Side-chain replacements in a minibinder against ribonuclease VapC

Ribonuclease VapC from Actinomycetes presents a chemically mixed site, where leucines, isoleucine and phenylalanine lie among serines, exposed backbone and several arginines. A binder has to cover the nonpolar patches without burying polar groups that find no partner.

Target sequence: MIVLDASALVDVVADRPAKDAVLAQMEGEHIIAPGHQLAEVSSAVIRLLRADELSAVQARRALADAAALVQEVVPTDHDQLRRAFELRDSIRVLDGLYVALAERHRCRLVTTDGRLARAKPPCDVTFVEVP

Starting binder, a 73-residue minibinder: MSLKEQMKMYYELYKQATDPAEKEIYLMFFIQAFIIKNLKNLEKALEAVERLFEAGEAGDDEEVERLMEELIQ

Predicted starting complex, target first:
């Protein structure tokens, strides 16, 4: 079981350089995410579309693939919200929801976001880098 | 709870929230439910989501509320 950060899912579905390295981390794992992951992926996909790094067809396919790749979206409850707000001095609140989910399930958080990894969140982080 | 009922709930929570960080969270939860509800019509969904993100980034709370209400229909 792993928590998959939106950054990592974007790299897979938008065919970014970290794609194969992220897929290796997902192999054989049950993939979970908090209840806003697909919203974050859509924001990133829109930005890539506007930068001409994806076509309209590619952008819509990336979002469909993202929706299909996560086996379980975990509803965010009040305790997870409170935990994310507790961490807000060092971790953006939306990122803190991923951290809170990883803490609850005692599993690693897979991310390609260096800022989140450098923040030293209170969970087991797998930071996937492009060589 | 149905995806339409979830969208209505997050719309009401968005309107009630006064903290901008809370508003952002409820907007994101609304967008998530909307995308899942509209997976078979992703072209239309993506256009609507872009308008919501633009309004949210502009801090235009009234436009976000208007768009949420429209999308619940």
């Amino acid at each position: 079981m792993i928590v998959l950060d939106a950054s990592a899912l974007v790299d897979v579905v938008a065919d970014r350089p970290a794609k194969d390295a992220v897929l290796a981390q997902m192999e054989g794992e049950h993939i979970i995410a908090p209840g806003h992951q697909l919203a974050e992926v859509s924001s990133a996909v829109i930005r890539l579309l506007r930068a001409d790094e994806l076509s309209a067809v590619q952008a819509r396919r990336a979002l469909a693939d993202a929706a299909a790749l996560v086996q379980e979206v975990v509803p965010t409850d009040h305790d997870q919200l409170r935990r994310a707000f507790e961490l807000r001095d060092s971790i953006r609140v939306l990122d803190g929801l991923y951290v809170a989910l990883a803490e609850r399930h005692r599993c690693r958080l897979v991310t390609t976001d260096g800022r989140l990894a450098r923040a030293k969140p209170p969970c087991d982080v797998t930071f996937v880098e492009v060589p | 709870m149905s995806l339409k009922e979830q969208m209505k709930m997050y719309y009401e929570l968005y309107k009630q929230a006064t903290d901008p960080a809370e508003k952002e969270i409820y907007l994101m939860f609304f967008i998530q439910a909307f995308i899942i509800k509209n997976l078979k019509n992703l072209e239309k969904a993506l256009e609507a989501v872009e308008r919501l993100f633009e309004a949210g980034e502009a801090g235009d709370d009234e436009e976000v509320e208007r768009l949420m209400e429209e999308l619940i229909q």

Nothing here is measured: every structure and every effect on binding is a computed prediction. Each candidate is made from the parent, the best design so far, and replacements are always in the binder, mostly on its second and third helices.

Candidate 1 combines F29Y, I36L and L46V. Phe29 packs against target Gly35, His36, Thr76 and Leu97, Ile36 grazes target Leu38, and Leu46 covers target Ile46 and Leu63. With these replacements, the binder is expected to bind less tightly. Tyr29 hydrogen-bonds to target Thr76 and Leu36 settles against target Leu38, but Tyr29 loses target Leu97 and Val46 loses target Leu63. The forfeited nonpolar packing may outweigh the new bonds.

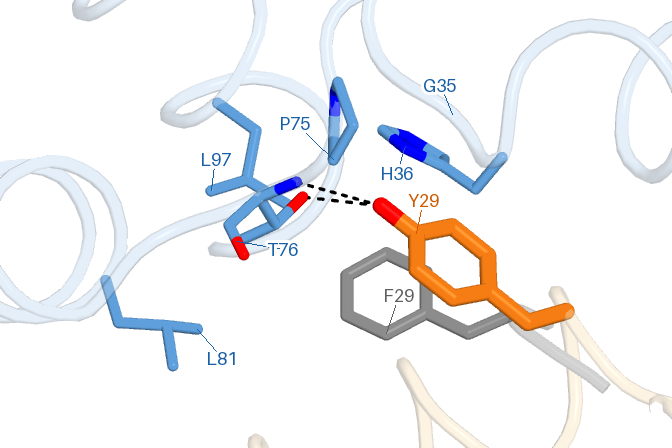
F29Y near target Gly35, His36, Thr76 and Leu97, with the old side chain gray, the new one orange and target residues blue. Only one of the repeated predictions is pictured each time, with dashes for its possible hydrogen bonds; the text counts only contacts that most of the models share.

Candidate 2 makes E22Y, I31Y and I36H. Ile31 rests on target Ala39, while Glu22 and Ile36 only brush target Phe85 and Leu38, respectively. If tested, it should come out far behind the parent. No reliable binding geometry emerges, so crowding by the three new rings is only a conjecture.

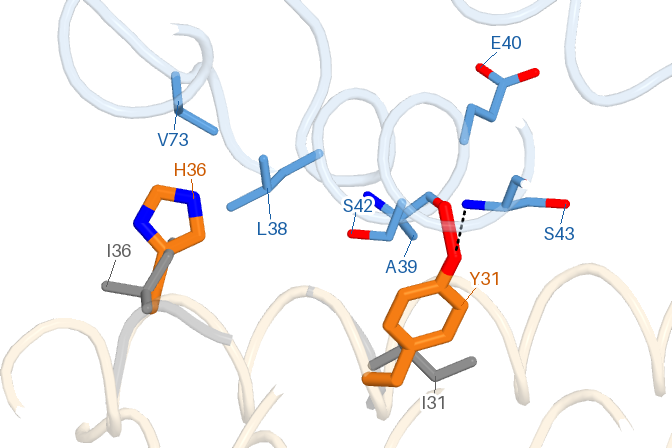
I31Y and I36H near target Leu38, Ala39 and Ser42.

Candidate 3 carries M28A, F29R and L46S. Met28 spans target Ala39, Glu40 and Leu94, Phe29 lies between target His36 and Leu97, and Leu46 covers target Ile46 and Leu63. This variant is predicted to be a much weaker binder than the parent. Its placement is uncertain, plausibly because three hydrophobic anchors become small or charged at once.

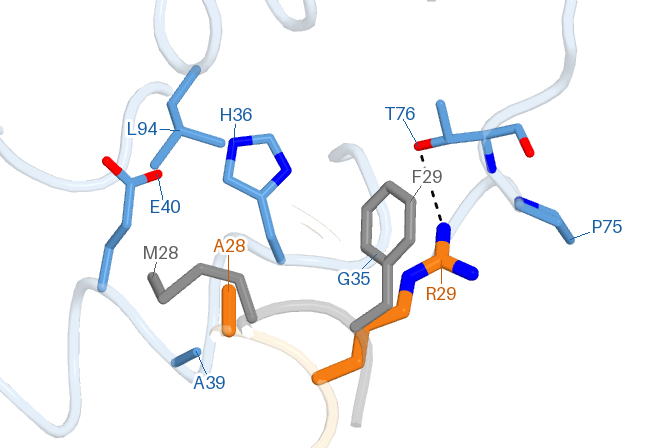
F29R and M28A near target Gly35, His36, Ala39 and Leu94.

Candidate 4 joins M28A and L46S, at the same two packing positions, to Q32E. Gln32, on the second helix, hydrogen-bonds to the backbone of target Leu38 and Ala39. The computed outcome for target engagement is a large loss, with no dependable complex. Besides the likely cost of two shortened side chains, glutamate puts a charge against the target backbone and lacks glutamine's hydrogen-bond donor.

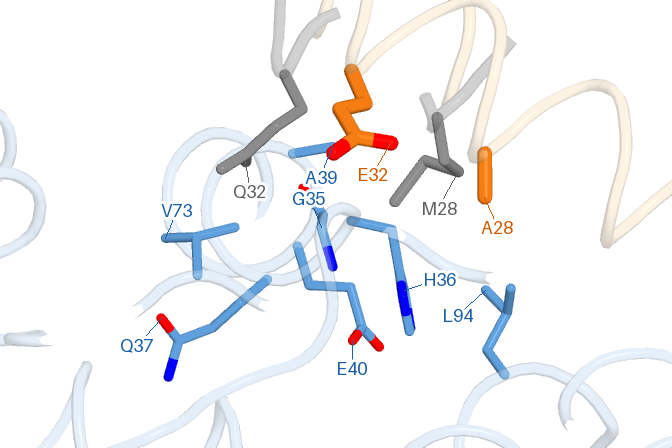
Q32E and M28A near target Gly35, His36, Ala39 and Leu94.

Candidate 5 introduces M28D, I31D and L46V. Met28 and Ile31 both touch target Ala39, Met28 also meets target Glu40 and Leu94, and Leu46 reaches target Leu63. Upon these replacements, the modelled complex forms far less readily and has no settled arrangement. Two carboxylates would be costly to bury here, and Asp28 might also repel target Glu40.

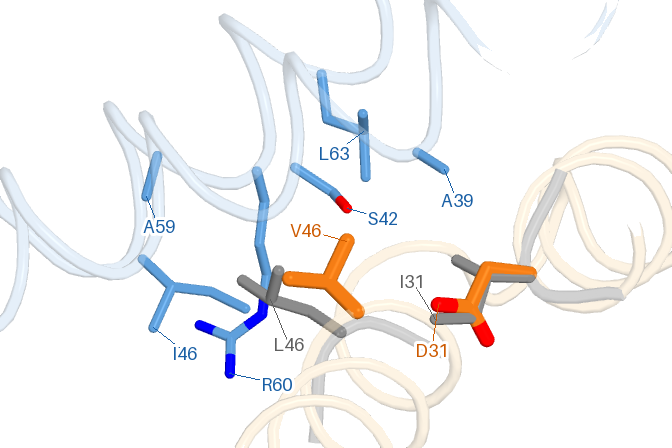
L46V and I31D, laid onto the earlier design's pose, near target Ala39, Ile46 and Leu63.

Candidate 6 makes E22I, E24Y and V49E. Glu22 skims target Phe85, Glu24 leans on target Leu94, and Val49 on the third helix meets target Ile46. The binder is expected to bind far less tightly. Without a trustworthy structure the cause stays open, though a charge beside target Ile46 is one suspect.

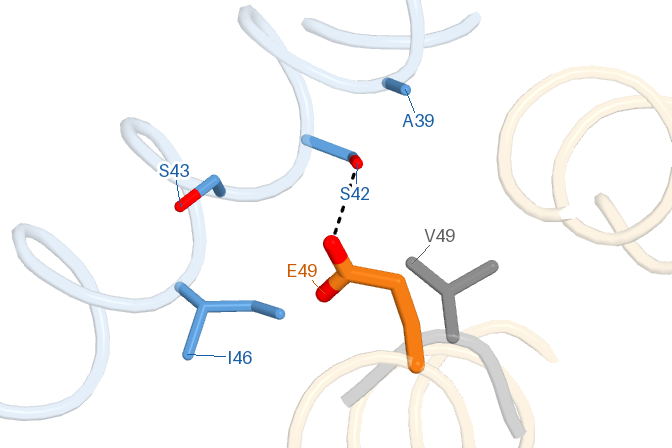
V49E near target Ser42, Ser43 and Ile46.

Candidate 7 combines F29R, Q32F and E43K. Phe29 and Gln32 both lie against target Gly35 and His36, and Glu43 is just within reach of target Arg60. If tested, it should trail the parent by a wide margin. The binder finds no consistent position. Phe32 cannot make glutamine's hydrogen bonds, and the two new positive charges may be unwelcome on a site bearing arginines.

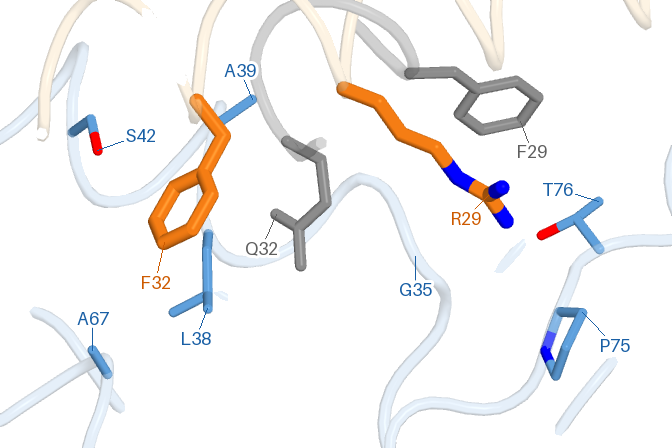
Q32F and F29R near target Gly35, Leu38, Ala39 and Thr76.

Candidate 8 brings together F29R, E43K and L46S. Phe29 reaches target Leu97, Glu43 lightly touches target Arg60, and Leu46 covers target Ile46 and Leu63. It is predicted to be a much weaker binder, again without a credible placement. Gln32 is intact this time, which suggests that its hydrogen bonds cannot make up for losing hydrophobic anchors on both helices.

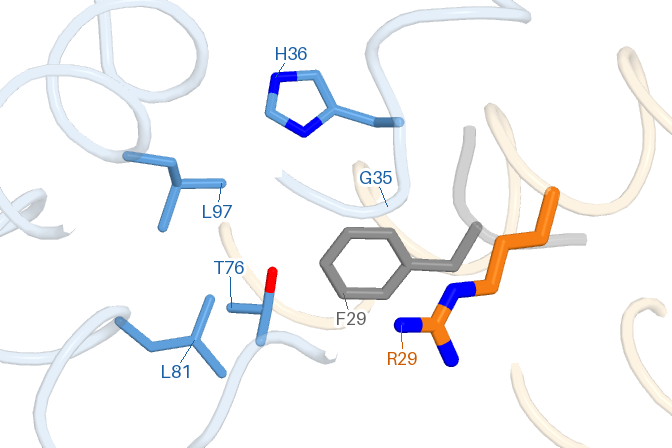
F29R near target Gly35, His36, Thr76 and Leu97.

Candidate 9 carries I25W, L42F and E43V. Ile25 nestles among target Leu81, Phe85 and Val93, Leu42 touches target Leu63, and Glu43 grazes target Arg60. The computed outcome is a large loss of engagement, and the geometry is unresolved. All three new residues are hydrophobic, so size may be the issue: tryptophan could overfill a recess that accommodates isoleucine.

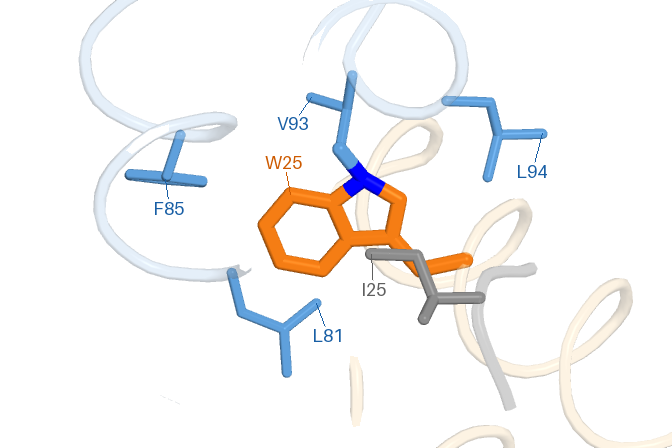
I25W near target Leu81, Phe85 and Val93.

Candidate 10 makes E43S, L46V and E47Q on the third helix. Glu43 brushes target Arg60, Leu46 covers target Ile46 and Leu63, and Glu47 has no lasting contact. Upon these changes, the complex is predicted to form less readily, and its arrangement is uncertain. Valine's shorter reach, also seen in candidate 1, may contribute, as may removing two acids that could attract the target's arginines.

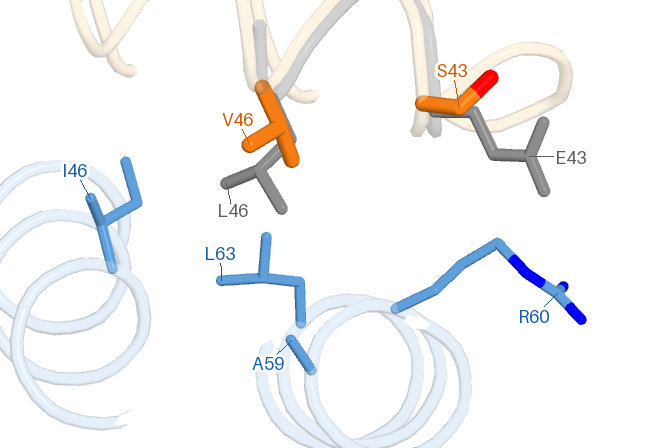
L46V and E43S near target Ile46, Arg60 and Leu63.

Candidate 11 pairs I25L with Q32F. Ile25 sits among target Leu81, Phe85 and Val93, and Gln32 bonds to the backbone of target Leu38 and Ala39. With this pair, the binder is expected to bind far less tightly, and no clear docking results. Losing glutamine's hydrogen bonds is the likelier cause, although leucine's different branching is not tested alone.

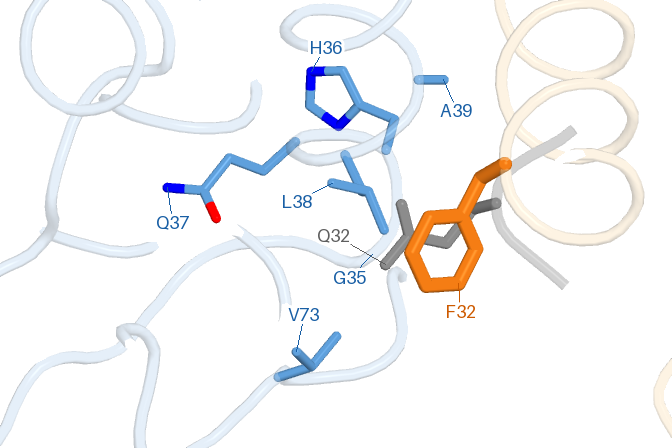
Q32F near target Gly35, His36, Leu38 and Ala39.

Candidate 12 combines L39F, E43D and F53Q. Leu39, in the loop between the second and third helices, grazes target Ala67, Glu43 grazes target Arg60, and Phe53 lies on target Ser43. If tested, it should come out far ahead, and it becomes the parent. Phe39 covers target Ala64 and Ala67, Asp43 forms a salt bridge with target Arg60, and Gln53 stays against target Ser43. Binder Leu46 also gains target Ser42 and Ala59. Two marginal contacts turn into firm ones and a polar residue now faces a serine. Any of these could help, and all three replacements go forward.

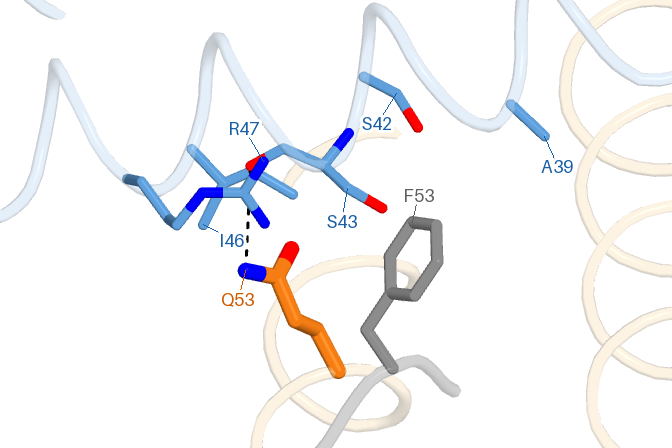
F53Q near target Ala39, Ser42, Ser43 and Ile46.

Candidate 13 makes D19W, I35K and L42D. In the new parent, loop residue Asp19 forms a salt bridge with target Arg88, Ile35 packs against target Leu38, and Leu42 lies on target Arg60 and Ala64. This variant is predicted to be a much weaker binder, with no reliable placement. It gives up an ion pair and puts charges at two packing positions, and either could be costly.

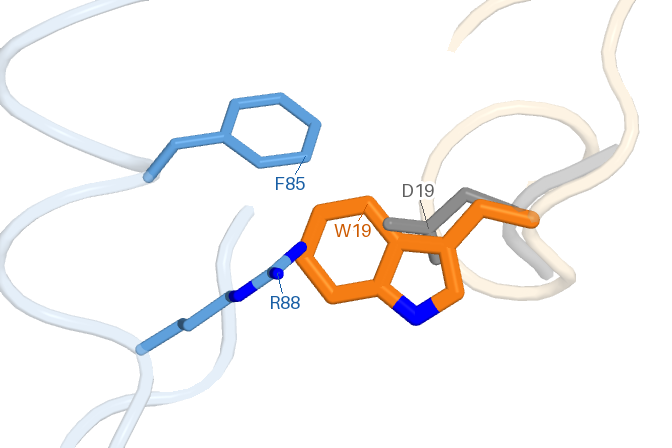
D19W, laid onto the earlier design's pose, near target Phe85 and Arg88.

Candidate 14 carries D19T, F29M and L42F. Asp19 pairs with target Arg88, Phe29 contacts target Gly35, His36, Thr76 and Leu97, and Leu42 meets target Arg60 and Ala64. The computed outcome is a large loss, and the complex is poorly defined. Threonine cannot form the salt bridge, and the other two replacements keep hydrophobicity but may have the wrong shapes.

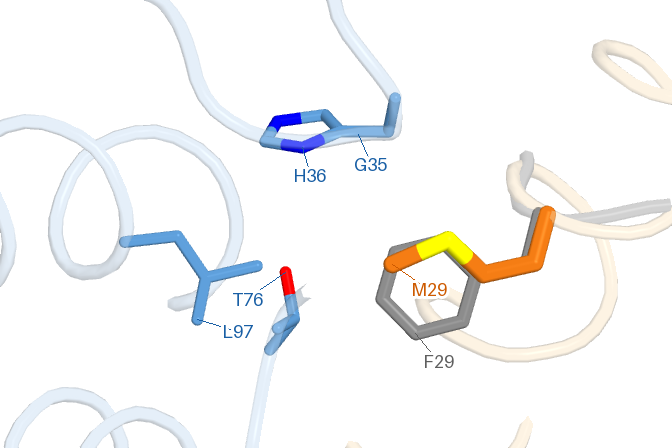
F29M near target Gly35, His36, Thr76 and Leu97.

Candidate 15 pairs D43S with E50M. Asp43 and Glu50 form salt bridges with target Arg60 and Arg50, respectively, and Glu50 also touches target Ile46. Upon these replacements, the modelled complex forms about as readily, and the parent is kept. Ser43 still touches target Arg60 and Met50 keeps target Ile46, but both bridges are gone. Perhaps solvent-exposed ion pairs add little here, or methionine's packing compensates. Either way, the Asp43 bridge alone seems unlikely to explain candidate 12.

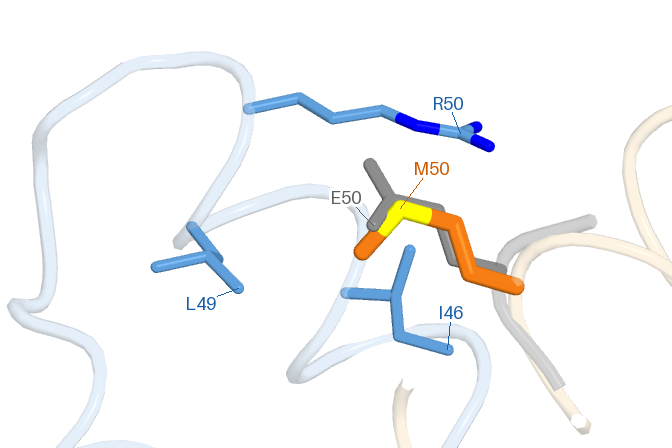
E50M near target Ile46, Leu49 and Arg50.

Candidate 16 makes V49S and Q53H. Val49 packs against target Ile46, and Gln53 against target Ser43. With this pair, the binder is expected to bind more tightly, and it becomes the parent. His53 keeps the contact with target Ser43 and hydrogen-bonds to target Ser42 and the backbone of target Ala39. Ser49 only skims target Ser42 and Ile46, while binder Gln32 adds a bond to the backbone of target Gln37. The extra hydrogen bonds plausibly explain the gain, though the smaller Ser49 may help by making room.

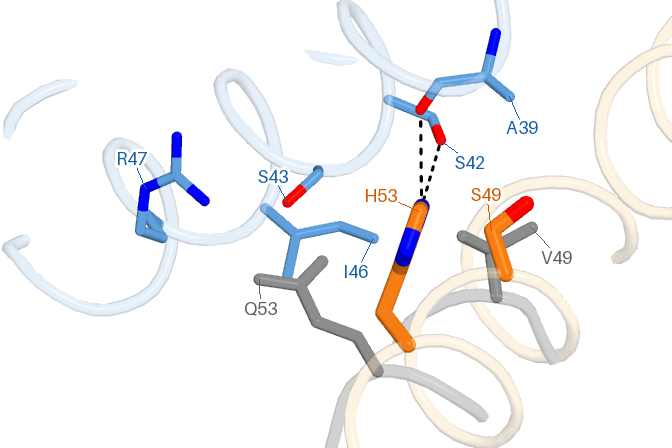
Q53H and V49S near target Ala39, Ser42, Ser43 and Ile46.

Candidate 17 combines I35D and F39R. Ile35 now covers target Leu38 and Leu63, and Phe39 covers target Ala64 and Ala67. If tested, it should fall far behind the parent. Asp35 hydrogen-bonds to target Ser42 but leaves both leucines, and Arg39 holds no stable contact. The binder also loses its bridge to target Arg88 and its bond to target Gln37. One new hydrogen bond apparently cannot repay so much lost contact.

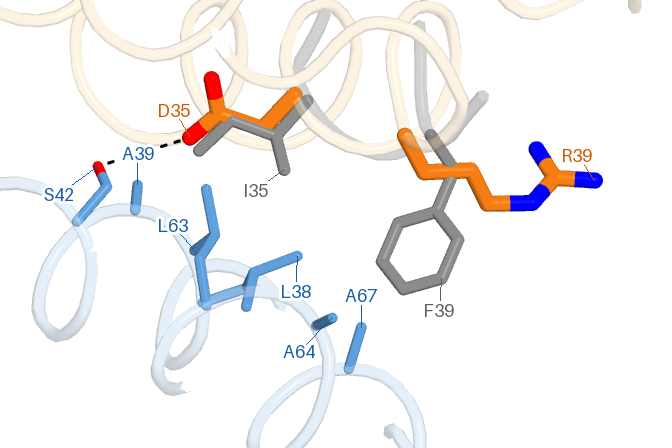
I35D and F39R near target Leu38, Ser42, Leu63, Ala64 and Ala67.

Candidate 18 carries A21M, E50Y and E57I. Ala21 sits against target Phe85 and Val93, Glu50 touches target Ile46 and pairs with target Arg50, and Glu57 brushes target Ser43 and Arg47. This variant is predicted to be a weaker binder. Met21 extends to target Arg88, Tyr50 packs against target Ile46 and Arg50, Ile57 makes no lasting contact, and binder Ser49 gains a bond to target Ser42. However, the salt bridges from binder Asp19, Glu50 and Glu54 all disappear. Since candidate 15 tolerates losing the Glu50 bridge, the cumulative loss or crowding by Met21 is the likelier explanation.

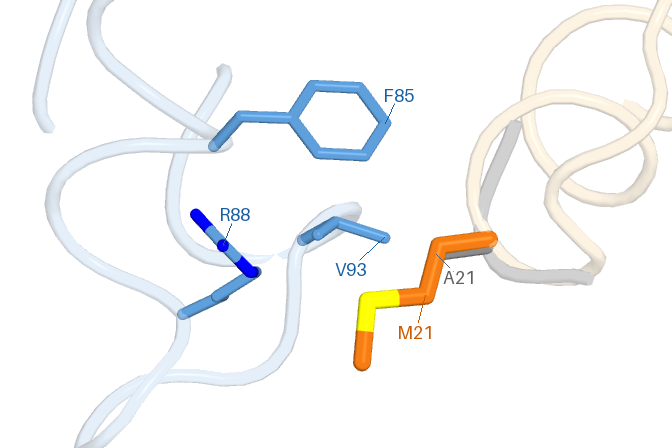
A21M near target Phe85, Arg88 and Val93.

The best design overall is candidate 16, which differs from the start by L39F, E43D, V49S and F53H. It is predicted to bind far better than the starting binder, with a confidently modelled interface.

Final sequence: MSLKEQMKMYYELYKQATDPAEKEIYLMFFIQAFIIKNFKNLDKALEASERLHEAGEAGDDEEVERLMEELIQ

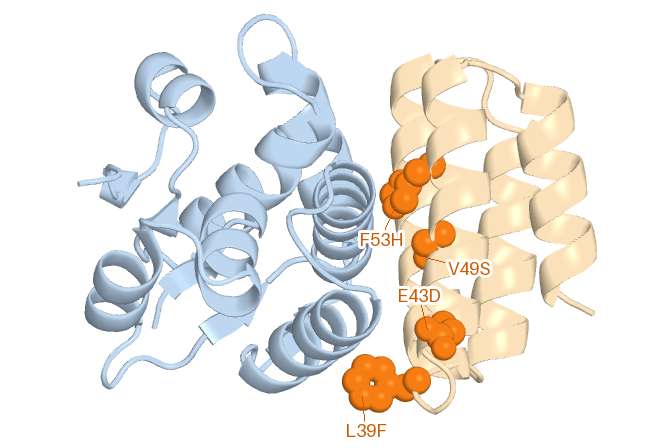
The final complex, with the target pale blue, the binder pale orange and the side chains that differ from the start as orange spheres.

The predictions favor a binder that covers this target's nonpolar patches with closely fitted hydrophobic side chains. On the second helix, Ile25 lies among target Leu81, Phe85 and Val93, Met28 and Ile31 cover target Ala39, Phe29 reaches target Leu97, and Ile35 spans target Leu38 and Leu63. Further along, Phe39 covers target Ala64 and Ala67, Leu42 adjoins target Ala64, and Leu46 reaches both target Ile46 and Leu63.

Where the target exposes backbone and serine, the predictions favor neutral hydrogen-bonding residues: Gln32 against the backbone from target Gln37 to Ala39, and His53 beside target Ser42, accompanied by a small Ser49. Acids at binder positions 19, 43, 50 and 54 complement the target's arginines, although those at 43 and 50 can be replaced together with little predicted change.

The changes to avoid are charges at the hydrophobic positions, a shorter side chain at 46, bulky rings at 25 or 42, and loss of the amide at 32. Because every candidate changes several residues, these preferences are inferred from combinations.